User: What chemical problem does this site pose for a binder?

Advisor: The target is a bacterial rubrerythrin diiron-binding domain-containing protein, and the site is a helical surface where arginines and glutamines surround a few aliphatic and aromatic side chains. A binder has to cover the nonpolar patches while accommodating the charged and polar groups beside them. All structures and effects described here come from computation, not experiment.

User: These are the sequences, with the binder a 65-residue minibinder.

Target: MEAPARSEDAMPATRTSQQWWEETRKEPARLVAWLLDQYRGEATAAGRIEGLRDTYAQGDAKARRILTVIAAQERQHARWVGDLLRARGLEPAVQDKAERYWEQPLAAIQDLESGCAVGAHAERMRLERIEVIASDPEAPEDVRAVFRRILPQERFHERAFRALAGATALEATRGAHELGRTVLGLSP

Starting binder: VSEDVLYQIRDILRVLEETDEVLSMTDAEVVERLKQNPDALEVVRLAQAGDWEAAQALFERLIAQ

Structure prediction before any mutation:
């Protein structure tokens, strides 16, 4: 049996969001694997955001209200992605997988500002992919429709997190975010 | 009214009215509560019409009050 020398093993260490999407949409198994990852991300994000609210936003009614909205919208996104999985014959489930991206960013959270800065970086990274999918006429129609609904909400999340974080926290957490992106093989 | 829409209605009402009361209401009570909140009703109407950008923009204005 020959050793697997696949083309993906010879690929560059990083790839653009568009290159990633074109590879993913063409292979049903890759699309499903990514939808499972997306579902896990959405389903777990709500609890992390509520934890940030409950731990660091006590006494800050406006921040608490904004974080409550974001968490609710993440749960809504999880329900929509769950529907995409069911349409493909799968029951949505949170996979037990290592949190590779999150290891460094979560360690950087010490207050509301650093938590929101981590959130802002993560939302910016998610927007890079969502914008590609939502604009692709070759995407499966149900997938594109879901991500067109998600897009304005994720733009709000990024803006809101950035505003709550402030410039100092955004800069202080940038290194941890860039380490997480490198672990995922994403270009800056 | 689908189950996803009922979740959306509860989420909008909970945030705009600043109460968790809707989480313990029946589906029928939630729909009736929505009819009594013109701002929330308009957000839901825009979303159901497929204008998710307008729905989100209105929602942002309402939560900023």
């Amino acid at each position: 049996m020959e050793a697997p020398a696949r083309s993906e093993d010879a690929m560059p260490a990083t790839r653009t969001s568009q290159q990633w999407w074109e590879e993913t949409r063409k292979e049903p198994a890759r699309l499903v694997a990514w939808l499972l990852d997306q579902y896990r991300g959405e389903a777990t994000a709500a609890g992390r955001i509520e934890g940030l609210r409950d731990t660091y936003a006590q006494g800050d009614a406006k921040a608490r209200r904004i974080l409550t909205v974001i968490a609710a919208q993440e749960r809504q996104h999880a329900r929509w992605v769950g529907d995409l999985l069911r349409a493909r014959g799968l029951e949505p489930a949170v996979q037990d997988k290592a949190e590779r991206y999150w290891e460094q960013p979560l360690a950087a959270i010490q207050d509301l500002e650093s938590g929101c800065a981590v959130g802002a970086h993560a939302e910016r990274m998610r927007l890079e992919r969502i914008e590609v999918i939502a604009s692709d006429p070759e995407a499966p129609e149900d997938v594109r429709a879901v991500f067109r609904r998600i897009l304005p909400q994720e733009r709000f999340h990024e803006r809101a997190f950035r505003a709550l974080a402030g410039a100092t926290a955004l800069e202080a957490t940038r290194g941890a975010h860039e380490l997480g992106r490198t672990v995922l093989g994403l270009s800056p | 009214v689908s189950e996803d829409v009922l979740y959306q209605i509860r989420d909008i009402l909970r945030v705009l009215e600043e109460t968790d009361e809707v989480l313990s209401m029946t589906d029928a009570e939630v729909v009736e509560r929505l009819k009594q909140n013109p701002d929330a009703l308009e957000v839901v109407r825009l979303a159901q019409a497929g204008d998710w950008e307008a729905a989100q923009a209105l929602f942002e204005r309402l939560i900023a009050q």

How do they meet?

Advisor: Through binder helices 1 and 4. Helix 1 runs past target R65, V69, A72, R79 and W80. Helix 4 also reaches target R65, V69 and W80, along with Q73 and the stretch from R149 to R159. Each round changes the working design, the best so far, and is compared with it.

User: Is predicted binding better after E18G, or not?

Advisor: Better, yes. Binder E18 sits in a loop and rests against target R65, without a salt bridge. Glycine makes no lasting target contact, so the contacts don't explain the gain, though a freer loop might. E18G enters the working design.

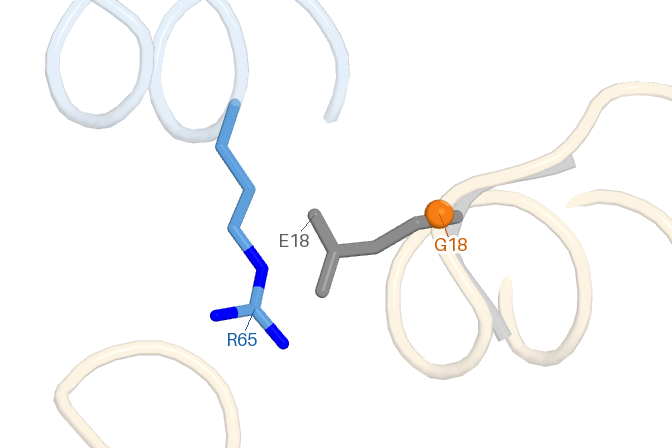
E18G near target R65, with the old side chain gray, the new one orange and target residues blue. Only one of the repeated predictions is pictured each time, with dashes for its possible hydrogen bonds; a bond that most other predictions lack is treated as absent in the text.

User: Rate Q8N with E53A as positive, negative or null for predicted affinity.

Advisor: Strongly negative, most likely. In binder helix 1, Q8 only grazes target Q76 and R79, while N8 hydrogen-bonds to Q76. In helix 4, A53 sits closer against target P152 than E53 does. But binder D4 ends up near target D83, and repulsion between those acids may outweigh the new contacts. Neither change is kept.

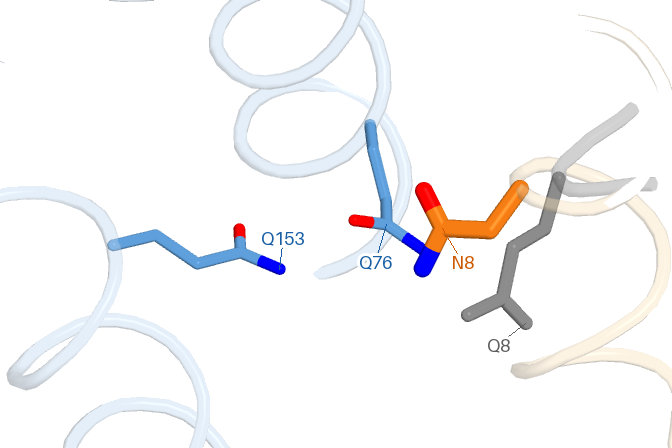
Q8N with target Q76 and Q153.

User: Is Q56F with I63F likely to harm binding?

Advisor: Yes, likely very harmful, and the variant has no reliable placement. In binder helix 4, Q56 hydrogen-bonds to target Q73 and lies against P152, Q153 and F156, while I63 touches target R65, V69 and F156. Rigid rings may crowd these spots, though either could be responsible. Both are dropped.

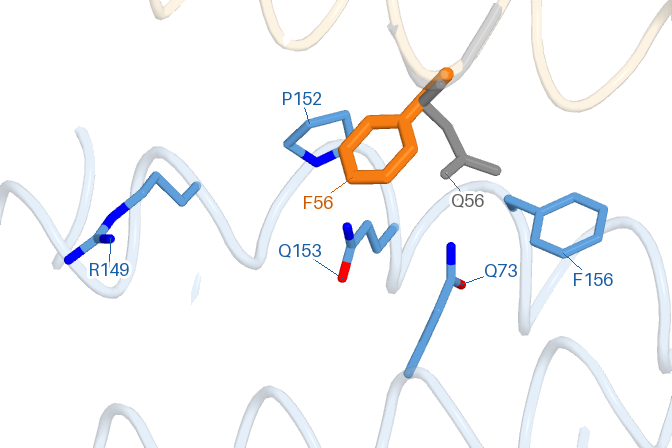
Q56F laid onto the earlier pose, with target Q73, R149, P152, Q153 and F156.

User: Is predicted binding better after E53T with E60M?

Advisor: No, it's far worse, and the binding mode becomes uncertain. Binder E53 only brushes target P152, but E60, also in helix 4, leans on target F156 and forms a salt bridge with R159. Methionine cannot supply that charge, making it the likelier cause. The working design stands.

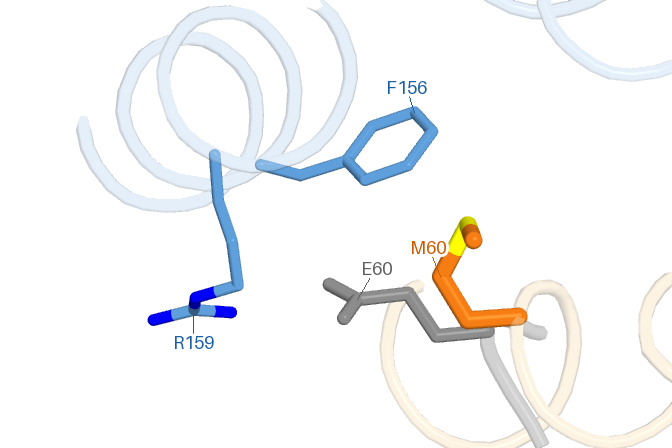
E60M with target F156 and R159.

User: How would you rate V15G with L34A for affinity?

Advisor: Positive, most likely. Binder V15, in helix 1, touches target V69 and makes a backbone hydrogen bond to R65; glycine only skims both. Binder position 34, in helix 2, has no lasting target contact either way. The salt bridge to target R79 passes from binder D4 to D11, so helix 1 may be settling differently. Neither change can be credited alone, and both carry forward.

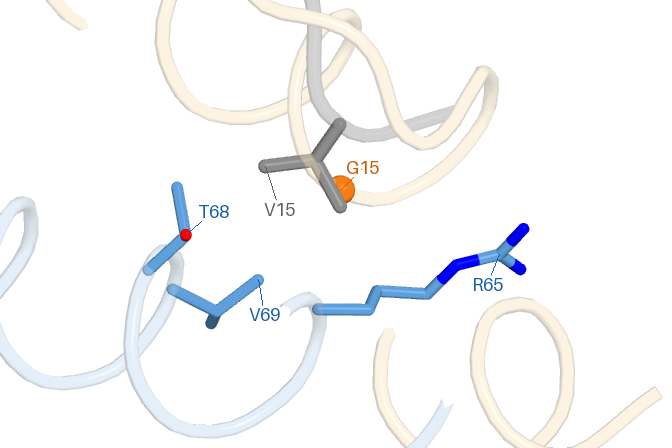
V15G with target R65, T68 and V69.

User: Is D20S with E60R likely to be harmful?

Advisor: Yes, a large loss is predicted, with no dependable pose. Binder D20, in a loop, scarcely reaches target T68. Arginine at binder position 60 would put a positive charge where glutamate pairs with target R159, plausibly turning attraction into repulsion. The pair is discarded.

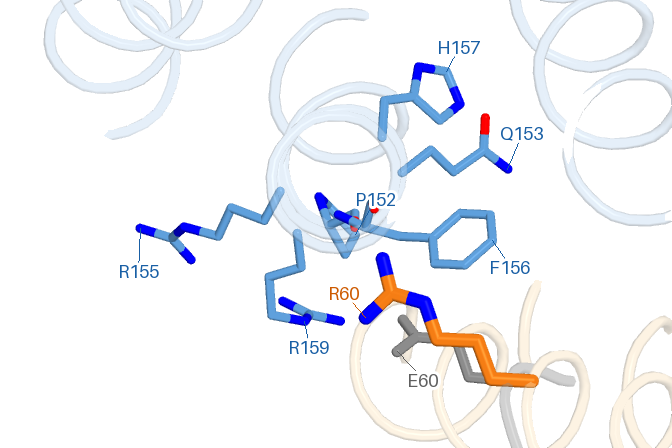
E60R laid onto the earlier pose, with target P152, Q153, R155, F156, H157 and R159.

User: Does R14L with E60V improve modelled binding, or not?

Advisor: Not. It's far worse, and the placement is unreliable. Leucine would remove the like-charge encounter between binder R14, in helix 1, and target R53. But valine at binder position 60 is short, uncharged and unable to pair with target R159, which may cost more. Neither stays.

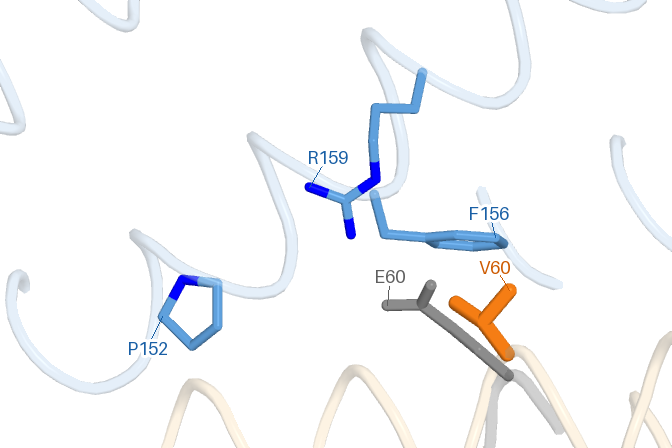
E60V with target P152, F156 and R159.

User: Positive, negative or null for affinity: E17P with E60L?

Advisor: Strongly negative, most likely, with the complex left ill-defined. Binder E17 only grazes target R65, but proline could distort that end of helix 1. Binder L60 might cover target F156, yet offers R159 no charge. Either change could do the damage, and both are set aside.

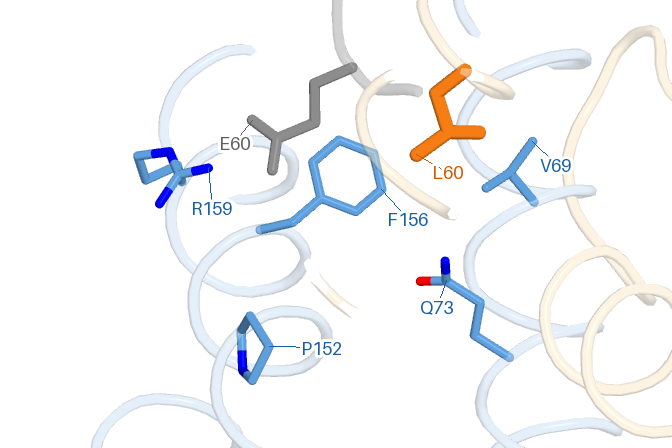
E60L laid onto the earlier pose, with target V69, Q73, P152, F156 and R159.

User: Is G15I likely to hurt binding?

Advisor: Yes, likely by a lot. Isoleucine makes firmer contact with target V69 than glycine does, but binder D11 leaves target A72, binder Q56 leaves target F156, and binder R14 moves away from target R53. The bulk seems to wedge the surfaces apart, so an added contact need not help. G15 stays.

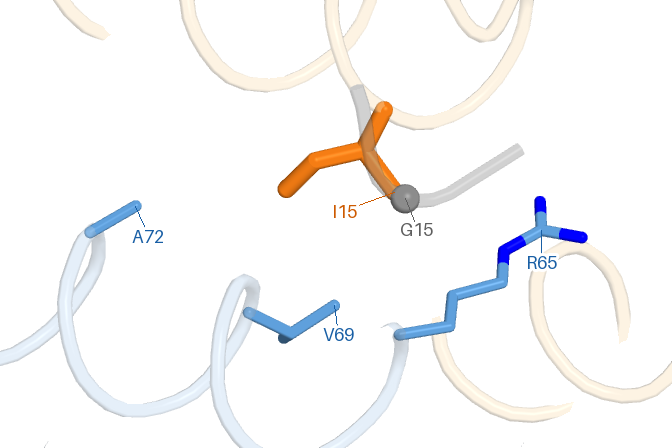
G15I with target R65, V69 and A72.

User: Is binding expected to be better after D4S with E60R?

Advisor: No, far worse, and no pose can be trusted. Binder D4, in helix 1, hydrogen-bonds to target W80, which the shorter serine might not reach. Binder R60 again replaces the partner of target R159 with a like charge. Its failure alongside different changes points toward the charge reversal. Neither change is adopted.

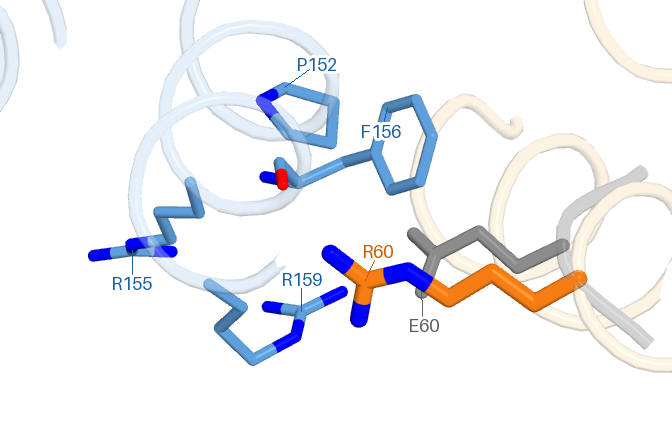
E60R laid onto the earlier pose, with target P152, R155, F156 and R159.

User: Rate F59S for its effect on affinity.

Advisor: Strongly negative, most likely. Binder F59, in helix 4, covers target V69, and serine makes no lasting contact. Helix 1 rearranges too: binder Y7 and D11 lose target R79, while binder E3 and D4 form salt bridges with it. Those apparently cannot replace the ring's nonpolar cover. F59 is retained.

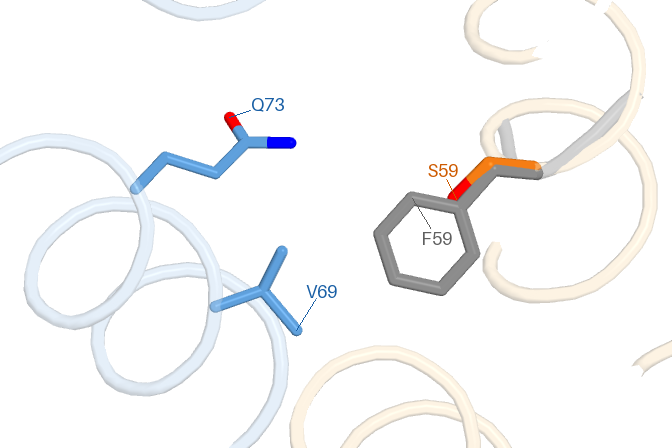
F59S with target V69 and Q73.

User: Is Q8E with E60Q likely to be harmful to binding?

Advisor: Yes, likely very harmful. Binder Q60 still lies against target F156 but loses the salt bridge to R159. Binder E8 gains one with target R149, as does binder E53 with target R155, while binder W52 slides from target W80 toward R148. Glutamine nearly matches glutamate's shape, which suggests the charge matters, though Q8E may share the blame. Both are dropped.

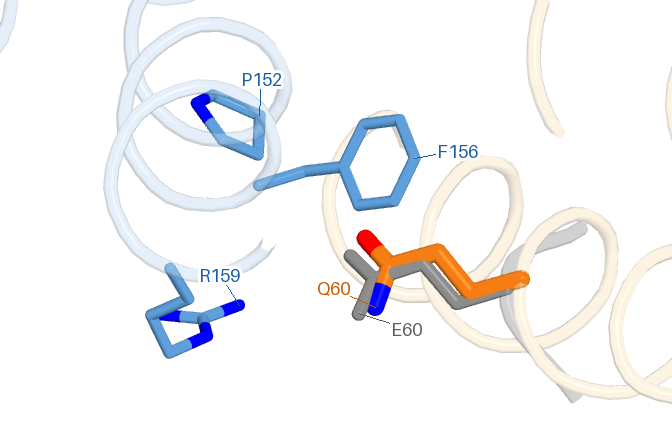
E60Q with target P152, F156 and R159.

User: Is predicted binding better after Q56M with F59L, or not?

Advisor: Not. It's far worse. Binder M56 keeps target P152 and Q153 but loses F156 and the hydrogen bond to Q73. Binder L59 only skims target V69 and Q73, so leucine may be too small to replace the ring. Binder R14 gains contact with target T68, without rescuing the pair. The working design is unchanged.

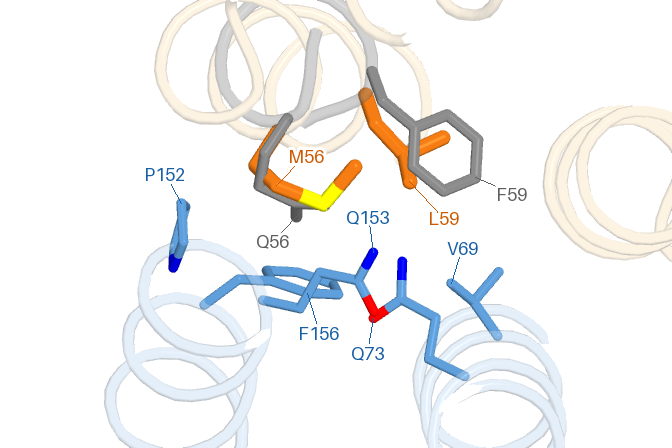
Q56M and F59L with target V69, Q73, P152, Q153 and F156.

User: How does G15P with F59Y rate for affinity?

Advisor: Strongly negative, most likely, and the model cannot place it reliably. Proline could kink binder helix 1 beside target R65 and V69, while tyrosine adds a hydroxyl to the binder ring covering V69. Either is a plausible cause, and neither is kept.

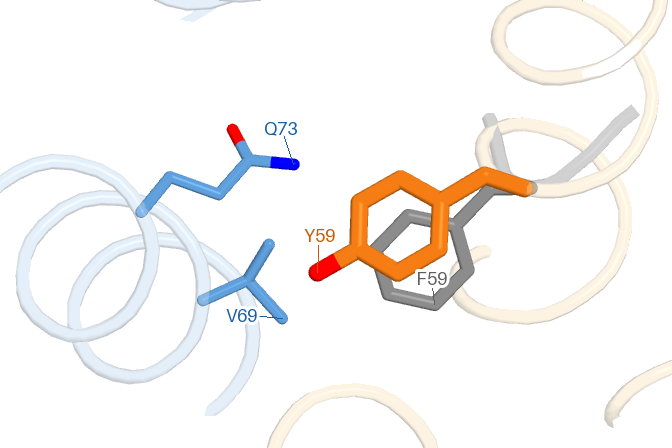
F59Y laid onto the earlier pose, with target V69 and Q73.

User: Is D11T with I63L likely to be harmful?

Advisor: No, likely beneficial. Binder T11, in helix 1, gives up aspartate's salt bridge to target R79 but touches V69 as well as A72. Where binder I63 touches only target F156, L63 also reaches I66 and V69 and makes a backbone hydrogen bond to R65. Binder Y7 gains a hydrogen bond to the backbone of target A72, and binder D4 a backbone hydrogen bond with target Q76. Fuller cover of the nonpolar patch may explain the gain. Both changes join the working design.

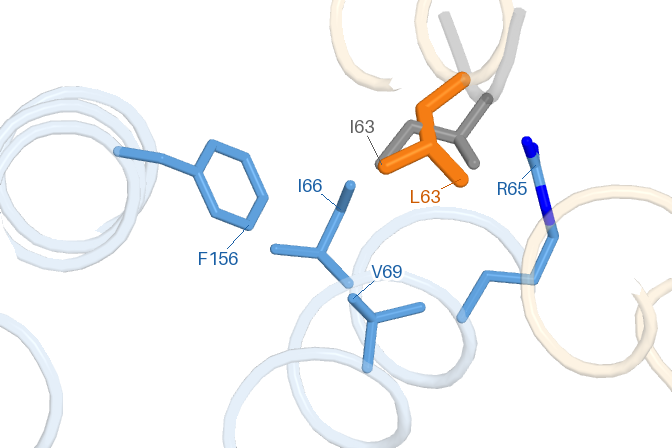
I63L with target R65, I66, V69 and F156.

User: Is modelled binding better after D20E with E53L?

Advisor: Not better; about the same. Before and after, binder position 20 only brushes target T68, and binder position 53 only brushes target P152. Both seem peripheral. Binder L63 loses its backbone hydrogen bond to target R65 at little apparent cost. The pair isn't carried forward.

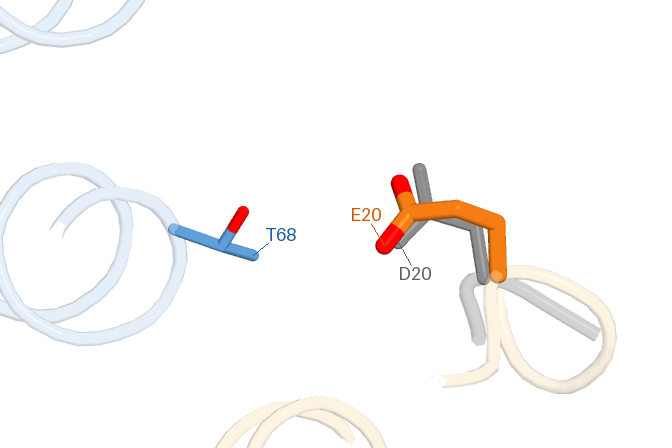
D20E with target T68.

User: Rate Q56M alone as positive, negative or null for affinity.

Advisor: Null, most likely. Binder M56 loses the hydrogen bond to target Q73 but keeps P152, Q153 and F156, and binder A64 gains a backbone hydrogen bond to target K62. A flexible chain that fits may be enough here. This casts suspicion on F59L in the earlier pair, although the working design has since changed. Q56 stays.

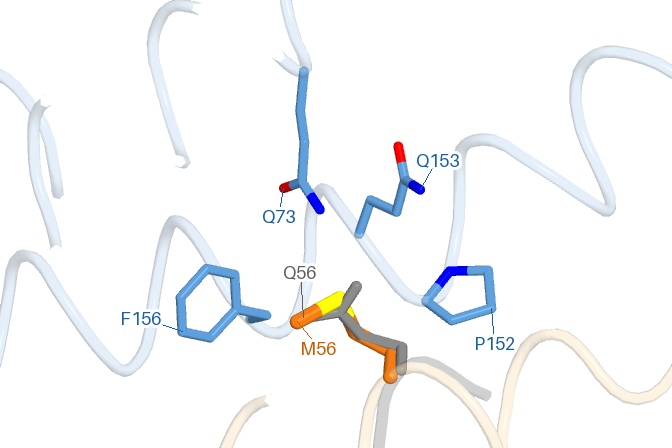
Q56M with target Q73, P152, Q153 and F156.

User: Is D4W with R14A likely to harm binding?

Advisor: Yes, likely harmful. Binder W4 only grazes target Q76 and W80, losing aspartate's hydrogen bonds to them. Binder A14 escapes the like charge of target R53 but gives up contact with T68 and scarcely reaches R65. Binder T11 and L63 also lose target V69, suggesting a looser interface. Neither change is kept.

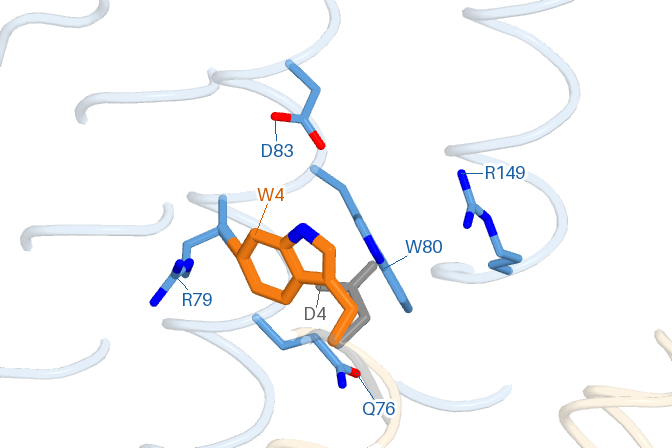
D4W with target Q76, R79, W80, D83 and R149.

User: Which design comes out best overall?

Advisor: The one carrying D11T, V15G, E18G, L34A and I63L. It is predicted to bind far better than the start, with a confidently modelled interface.

Final binder: VSEDVLYQIRTILRGLEGTDEVLSMTDAEVVERAKQNPDALEVVRLAQAGDWEAAQALFERLLAQ

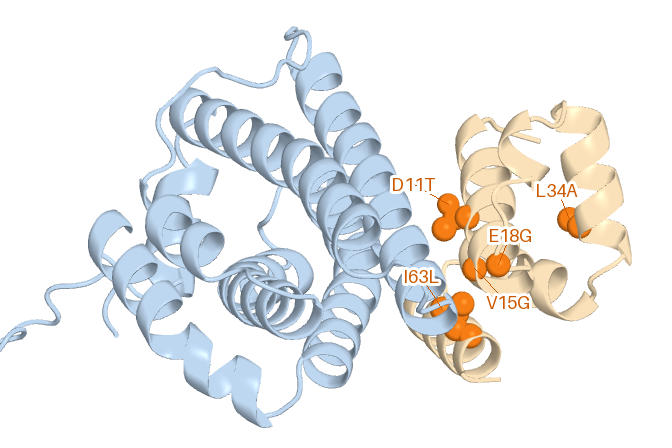
The final complex, with the target pale blue, the binder pale orange and side chains that differ from the start as orange spheres.

User: What does this target want from a binder?

Advisor: The predictions favor close nonpolar cover of target V69 and its neighbors, supplied by binder F59, T11 and L63, with the latter two tested only together. They also favor glutamate at binder position 60, against target F156 and R159. Every variant lacking it fares far worse, though each carries a second change.

Binder position 56 accepts glutamine or methionine against target P152, Q153 and F156. Further along, binder D4 supplies hydrogen bonds to target Q76 and W80, binder Y7 lies across target A72, Q76 and R79, and binder W52 meets target W80 and R149. Those two aromatics are never varied, so their importance is inferred from contacts alone.

Near target R65, the predictions favor glycine at binder positions 15 and 18. They argue against bulk at 15, shrinking F59, removing or reversing the charge at 60, and trading a close fit for extra salt bridges elsewhere.